# Editing a helical minibinder against a BLOC-1 subunit

Our target is biogenesis of lysosome-related organelles complex 1 (BLOC-1) subunit 5 from Elysia, or possibly one domain of it: MIKSLVAAYLLIECKMSHKAENFVIQDYTFEEFQKRLGDLREVAKTILEKIANSDNLPSTKEENYTSCVQNLTDRINLLNEFASHLDKQRKELREKSKDTDDDEKKIEVMEAKSKLKTVEDFLDIIEAERKREDFYRKKATEKYMENYLEITKGKGSDSS

We start from this 89-residue minibinder: SAEEALERLKREYERLKRKYERIKEKFAREGATEEIRRELIELLKEMGDLSEEVREEAWKNPSLFLKLLEEVRDLIFEAVDLLEEVERQ

Co-folded model of the target and the binder:
């Protein structure tokens, strides 16, 4: 039985997909990104099972909340890593997209502009996903801090 | 087609949005119950599945699916905030 808001934050990402089309970005493929993200989502399922079967002791909550925040941080870092690769492509494509009077280069410029649009669209999707993961991390961090403050208050009181 | 996928996913979004509104109305009448908490968690699982399907389509056709991806994200945010309120009671 799931009784923790932290468990709820992780449930939203319960299904992996392997149906996405390939998108190669230099030496870093969309397949590699998807596999690494899928691995992090499988870890999230393990954390959810652990929370579901855990007692509600403050030390157990601290361990579980730490694992949740770390998993979300790793997912955000992965999204940022992929965005960094796309941003490098965007900068290169912006240079290649500059208008020219050279008829020989006009086709290259048109191709670069089309690719630039595609890369910018992917960056928008990554930003939407990053905002979602950041929202969950904010919520999980709040729960971690609430529990930490209870532990610290109890220790301060007991240390008399 | 991409347009057919968009319309299918939009219909699923509207279905989940109506389900969310029903749960929210139930919470307003009855307060926090275990049934409402369970229903909301199950709804969040369905919303997560929809978000994943929309994301898969968005990688194939970003300009067509980005708005729906953001709408599903925002609905999830509302549902998470409601679950947080339910858990506080």
């Amino acid at each position: 039985m799931i009784k923790s808001l932290v468990a709820a934050y992780l449930l939203i990402e319960c299904k992996m997909s392997h149906k996405a089309e390939n998108f190669v970005i230099q030496d870093y493929t969309f397949e590699e990104f998807q596999k690494r993200l899928g691995d992090l989502r499988e870890v999230a399922k393990t954390i959810l099972e652990k929370i579901a079967n855990s007692d509600n002791l403050p030390s157990t909550k601290e361990e579980n909340y730490t694992s949740c925040v770390q998993n979300l941080t790793d997912r955000i870092n992965l999204l940022n890593e992929f965005a960094s690769h796309l941003d490098k492509q965007r900068k290169e494509l912006r240079e290649k997209s500059k208008d020219t009077d050279d008829d020989e280069k006009k086709i290259e410029v048109m191709e670069a502009k089309s690719k630039l649009k595609t890369v910018e669209d992917f960056l928008d999707i990554i930003e939407a996903e990053r905002k979602r993961e950041d929202f969950y991390r904010k919520k999980a961090t709040e729960k971690y801090m609430e529990n930490y403050l209870e532990i610290t208050k109890g220790k301060g009181s007991d240390s008399s | 087609s991409a347009e057919e996928a968009l319309e299918r996913l939009k219909r699923e979004y509207e279905r989940l949005k109506r389900k969310y509104e029903r749960i929210k109305e139930k919470f307003a009448r009855e307060g926090a119950t275990e049934e409402i908490r369970r229903e909301l968690i199950e709804l969040l699982k369905e919303m997560g599945d929809l978000s994943e399907e929309v994301r898969e389509e968005a990688w194939k056709n970003p300009s067509l699916f980005l708005k729906l991806l953001e709408e599903v994200r925002d609905l999830i945010f509302e549902a998470v905030d409601l679950l947080e309120e339910v858990e506080r009671q």

Let's look at the site, which the binder meets with its second and third helices. Binder Trp59 rests among the target's Phe30, Phe82, Phe122, Ile125 and Ile126. Farther along, binder Phe77 and Val80 lie against target Phe135, while binder Asp81 and Glu84 form salt bridges with target Lys139. Between these regions runs a charged stretch of target helix bearing Glu129, Lys131 and Arg132.

All the structures and binding effects we discuss are computed rather than measured. We compare each variant with the baseline, meaning the best design so far.

## E34L

E34L, compared with the baseline, is predicted to preserve affinity for the target. This position on the binder's second helix makes no lasting contact with the target as either glutamate or leucine. The new hydrophobic side chain presumably has nothing there to bury itself against, and we keep the starting design.

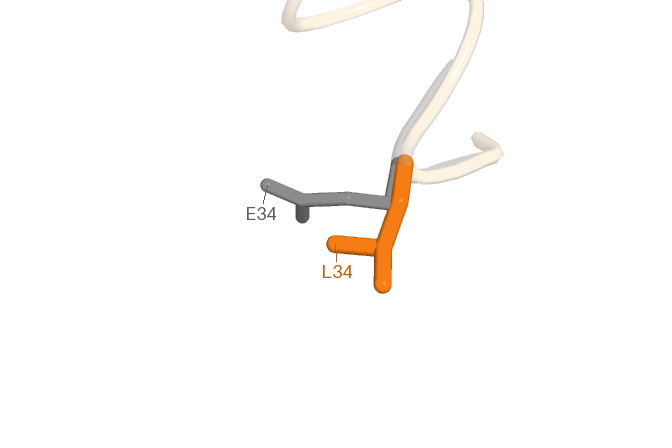
E34L is shown with the old binder laid onto the new pose, the old side chain gray and the new one orange; target residues, otherwise blue, are too distant to appear. Each close-up shows one of several predicted models, with close polar atoms joined by dashes; the description keeps to bonds found in a majority of the models.

## P62F and E87W

Carrying P62F and E87W, the binder is severely impaired in predicted binding. In the baseline, Pro62, early in the third helix, nestles against target Asp121, Phe122 and Ile125, while binder Glu87 only grazes target Lys3 and Leu5. With both aromatics present, the binder cannot be placed reliably. Crowding at position 62 is plausible, but we cannot separate the edits, and neither is kept.

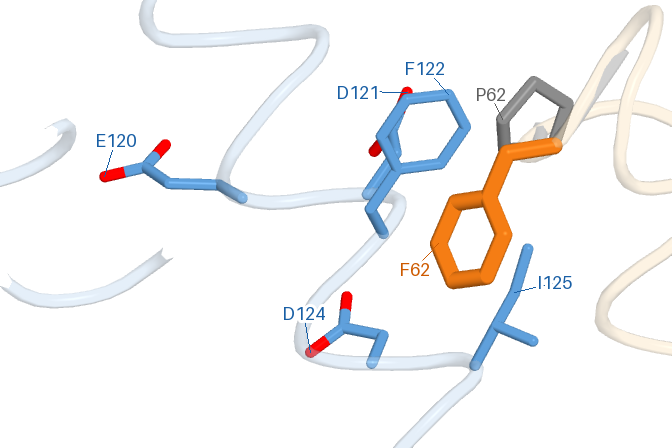
P62F is laid onto the earlier design's pose, beside target Asp121, Phe122 and Ile125.

## F77W and L83A

Taken as a pair, F77W and L83A appear to disfavor binding in the model. On the binder's third helix, Phe77 lies against target Arg132 and Phe135; tryptophan keeps Phe135 but trades Arg132 for Lys131. Binder Ala83 retains the leucine's contact with target Leu5 and adds Tyr9.

The changes spread. Binder Ile41 and Leu44 pick up target Leu5 and Tyr9, while binder Arg73, Ile76 and Glu84 lose their packing with target Arg132, Tyr136 and Leu5, respectively. That suggests a shift into a poorer fit, and the baseline stays.

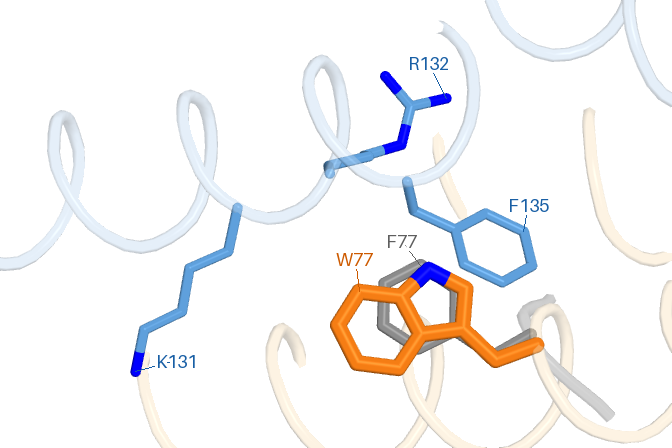
F77W appears with target Lys131, Arg132 and Phe135.

## A58H

For A58H, the model expects binding to fall sharply. Binder Ala58, late in the second helix, just brushes target Phe122 and Ile125, and the histidine variant finds no dependable pose. A larger, polar ring probably fits badly beside this hydrophobic patch. Notice that a light contact need not mean spare room. We keep alanine.

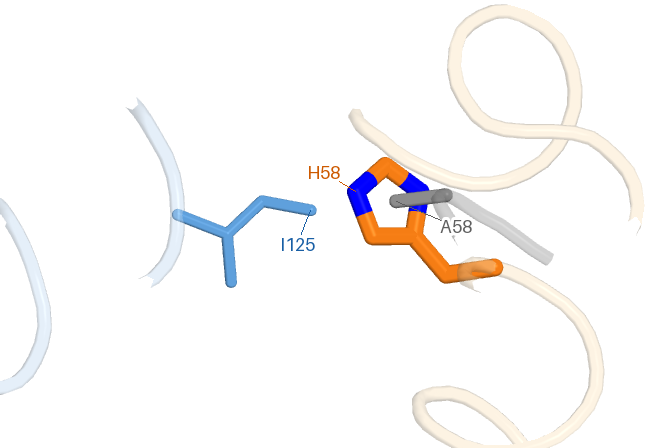
A58H is shown beside target Ile125.

## E52Q and F77Y

The short version for E52Q and F77Y: much worse predicted binding. Binder Glu52, on the second helix, touches target Met16 and forms a salt bridge with Arg41, though it also sits near the target's negative Glu13. Glutamine removes the charge behind both attraction and repulsion. Tyrosine adds a hydroxyl to the ring facing target Arg132 and Phe135. Without a trustworthy pose, we cannot tell which matters, and both are dropped.

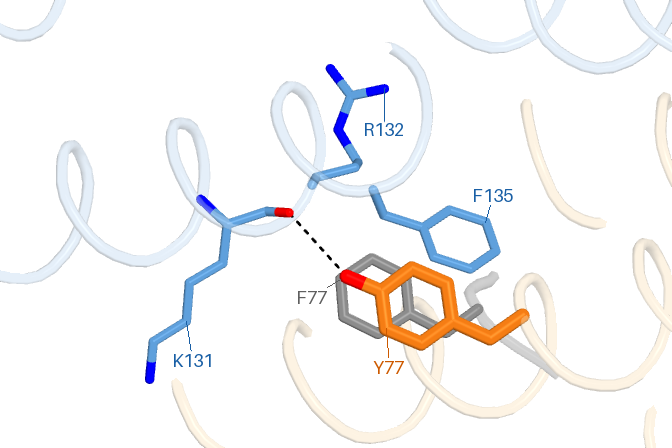
F77Y is drawn with target Lys131, Arg132 and Phe135.

## E56K

E56K, compared with the baseline, is predicted to reduce affinity greatly. Binder Glu56, on the second helix, has no consistent target partner, yet with lysine there the complex becomes uncertain. The contacts don't explain this. Reversing the charge might disturb longer-range electrostatics, and Glu56 stays.

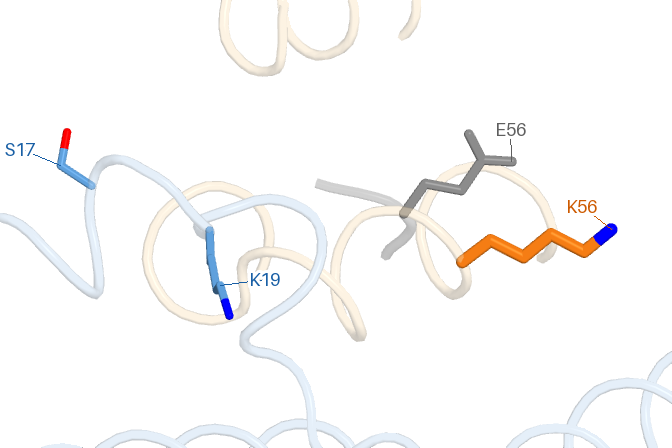
E56K appears near target Ser17 and Lys19.

## E52Y and A58F

With E52Y and A58F, the binder is heavily impaired in modelled binding relative to the baseline. No convincing arrangement emerges, so we reason from the old one. Tyrosine cannot reproduce binder Glu52's salt bridge to target Arg41, and phenylalanine puts bulk where alanine skims target Phe122 and Ile125. Crowding would fit the A58H result too, although either edit could contribute. Neither goes forward.

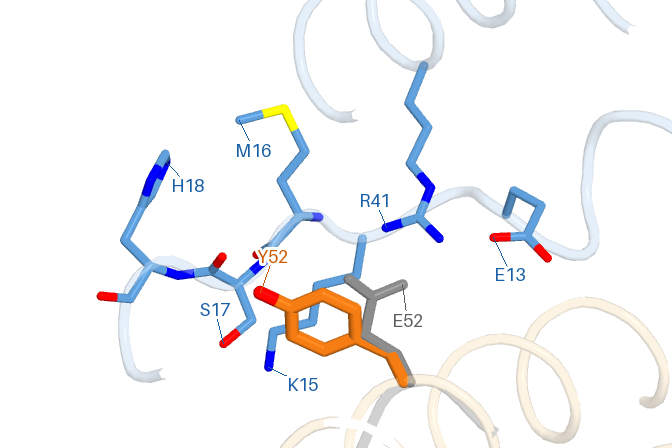
E52Y is laid onto the earlier design's pose, with target residues including Glu13, Met16 and Arg41.

## L69Y

Taken on its own, L69Y appears to favor binding strongly in the prediction. Binder Leu69, on the third helix, scarcely reaches target Ile125, Ala128 and Glu129. Tyrosine settles against Ala128 and hydrogen-bonds to Glu129. Binder Arg73 also gains a hydrogen bond to the backbone of target Ala128, although binder Ile76 and Glu84 lose their packing with target Tyr136 and Leu5.

Why might tyrosine suit this spot? Its ring can cover the small alanine while its hydroxyl reaches a carboxylate, to which leucine offers no hydrogen bond. This variant becomes our baseline.

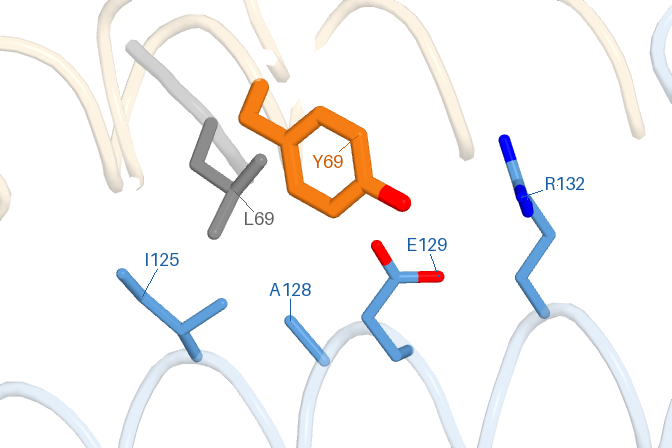
L69Y is shown with target Ile125, Ala128, Glu129 and Arg132.

## R37I and W59A

For R37I and W59A, the model expects binding to drop steeply. Both sit on the binder's second helix. In the current baseline, Arg37 hydrogen-bonds to the backbone of target Ile2, and Trp59 fits among target Phe30, Phe33, Phe122, Ile125 and Ile126. Isoleucine's side chain cannot make that bond, alanine cannot fill that space, and the variant has no reliable placement. Lost hydrophobic burial is a likely cause, though it isn't isolated. We discard both edits.

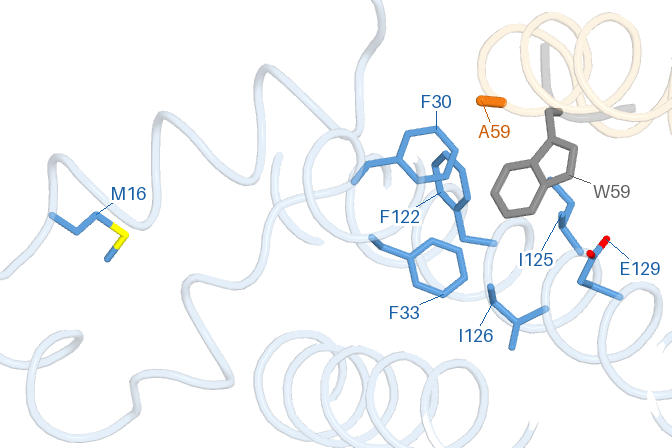
W59A appears among target residues including Phe30, Phe33, Phe122, Ile125 and Ile126.

## F77Y and E84Y

In brief, F77Y with E84Y is predicted to bind far worse. The hydroxyl again lands on the binder ring facing target Arg132 and Phe135. Farther along the third helix, replacing Glu84 removes the charge that pairs with target Lys139, along with any repulsion from target Glu142. The resulting pose is too uncertain to read. Both variants containing F77Y fare badly, but each carries another edit. The baseline stands.

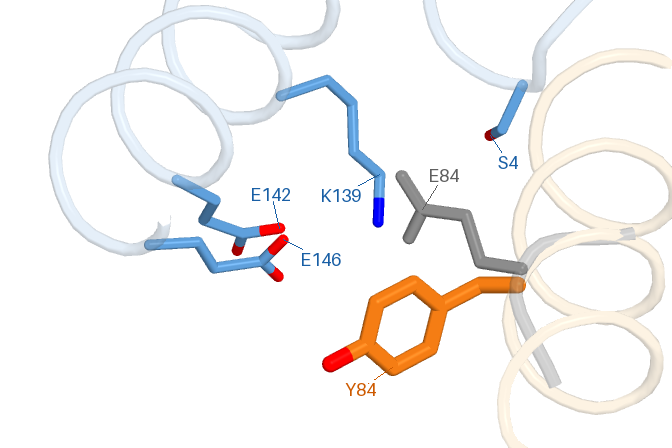
E84Y is laid onto the earlier design's pose, near target Ser4, Lys139, Glu142 and Glu146.

## E70L and E84D

E70L and E84D, compared with the baseline, are predicted to leave affinity about the same. Position 70, on the binder's third helix, only grazes target Ala128 with either side chain. The shorter Asp84 gives up packing against target Lys139 but keeps the salt bridge, and remains near target Glu142. Binder Glu56 also loses touch with target Ser17. Preserving the charge pair may be enough here, but the variant isn't adopted.

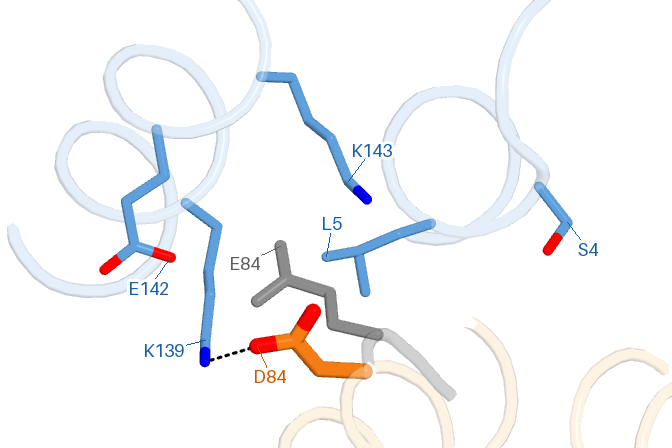
E84D is drawn with target Ser4, Leu5, Lys139, Glu142 and Lys143.

## S51E and E84D

Carrying S51E and E84D, the binder is improved in predicted binding. In the baseline, Ser51 on the second helix hardly reaches target Arg132; the longer, negative glutamate lies against it and forms a salt bridge. Binder Asp84 again pairs with target Lys139.

Nearby, binder Arg55 leaves the like-charged target Arg41 and stops packing against Glu129, instead meeting target Cys14 and hydrogen-bonding to the backbone of Glu13. One possible cost is that binder Glu52 approaches that same negative Glu13. The new salt bridge is a plausible source of the gain, though S51E is never tried alone. Both edits join the baseline.

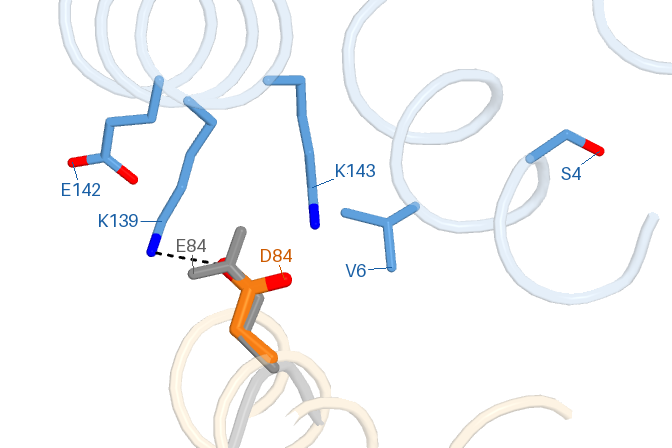
E84D appears with target Ser4, Val6, Lys139, Glu142 and Lys143.

## K45E

By itself, K45E appears binding-neutral in the model. Neither lysine nor glutamate at this second-helix position holds a contact with the target. Binder Glu52 is no longer close to target Glu13, but that brings no evident benefit, so we keep Lys45.

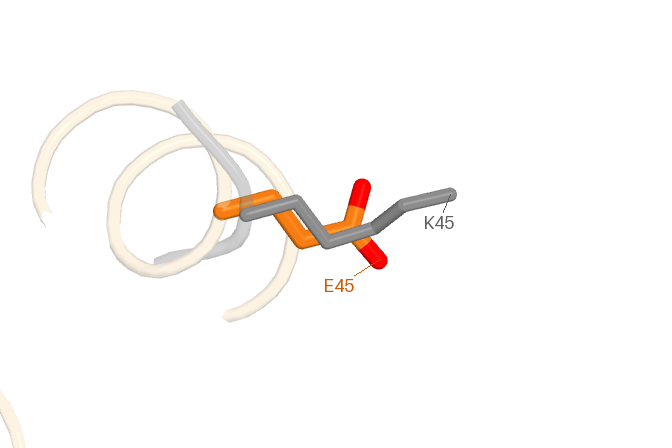
K45E is shown with no target residue near enough to draw.

## I76V

For I76V, the model expects binding to hold. On the binder's third helix, isoleucine and valine both make only glancing contact with target Tyr136, so trimming a carbon probably costs little. Binder Arg55 regains packing with target Glu129, and binder Glu52 moves clear of target Glu13. The baseline is unchanged.

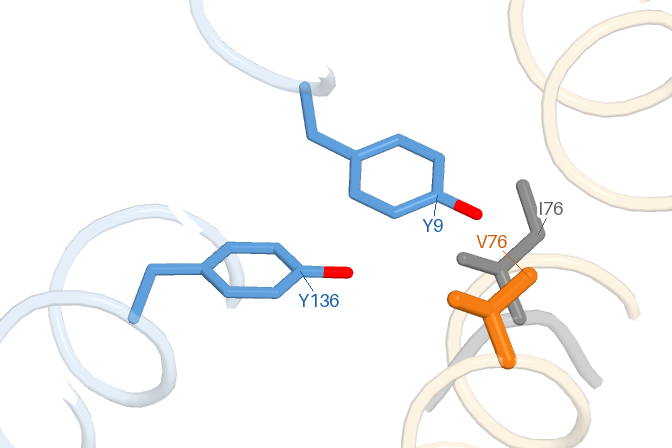
I76V is drawn beside target Tyr9 and Tyr136.

## S63T and Y69V

The short version for S63T and Y69V: worse expected binding. On the binder's third helix, Thr63 hydrogen-bonds to target Lys117 and Asp121, which serine only brushes. Binder Val69, however, loses the tyrosine's packing and hydrogen bond with target Glu129 and merely skims Ala128. Binder Arg55 loses its hydrogen bond to the backbone of target Glu13 and its salt bridge with Glu133. These losses seem to outweigh the new bonds, and neither edit is kept.

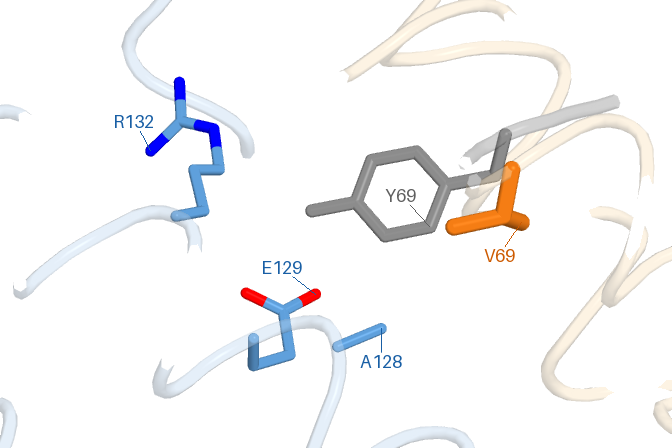
Y69V appears with target Ala128, Glu129 and Arg132.

## What this target wants

The best design overall carries S51E, L69Y and E84D, and is predicted to bind far better than the start, with a confidently modelled interface: SAEEALERLKREYERLKRKYERIKEKFAREGATEEIRRELIELLKEMGDLEEEVREEAWKNPSLFLKLYEEVRDLIFEAVDLLDEVERQ

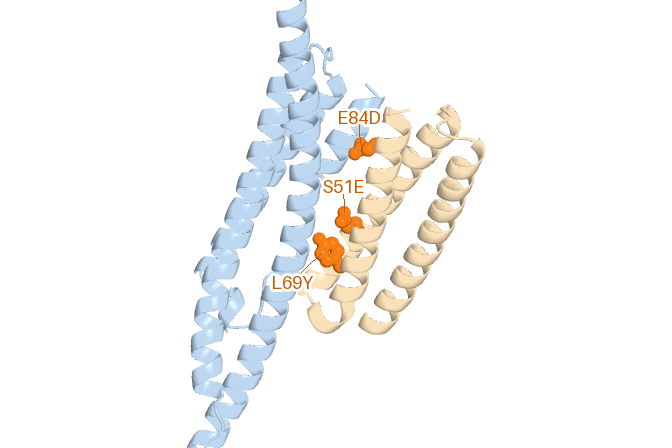
The whole final complex shows the target in pale blue and the binder in pale orange, with the side chains changed by S51E, L69Y and E84D as orange spheres.

So what do the predictions favor? They favor a large aromatic, binder Trp59, in the hydrophobic patch around target Phe30, Phe33, Phe122, Ile125 and Ile126, with a small Ala58 beside it. The clearest gain comes from tyrosine at binder position 69, covering target Ala128 and hydrogen-bonding to Glu129.

Around these, they favor complementary charges: binder Glu51 with target Arg132, binder Glu52 with target Lys15, binder Arg55 with target Glu129 and Glu133, and acids at binder positions 81 and 84 with target Lys139. Binder Arg73 holds the backbone of target Ala128, while binder Phe77 and Val80 supply hydrophobic cover for target Phe135.

The predictions argue against histidine at binder position 58 and lysine at 56. More tentatively, since these edits come in pairs, they discourage shrinking binder Trp59 or Tyr69, enlarging Pro62 or Phe77, and removing the acids at 52 and 84. Edits at the loosely engaged positions 34, 45 and 76 change little. Above all, the predictions favor keeping the hydrophobic fit intact while reaching the target's charged helix with side chains of matching length and chemistry.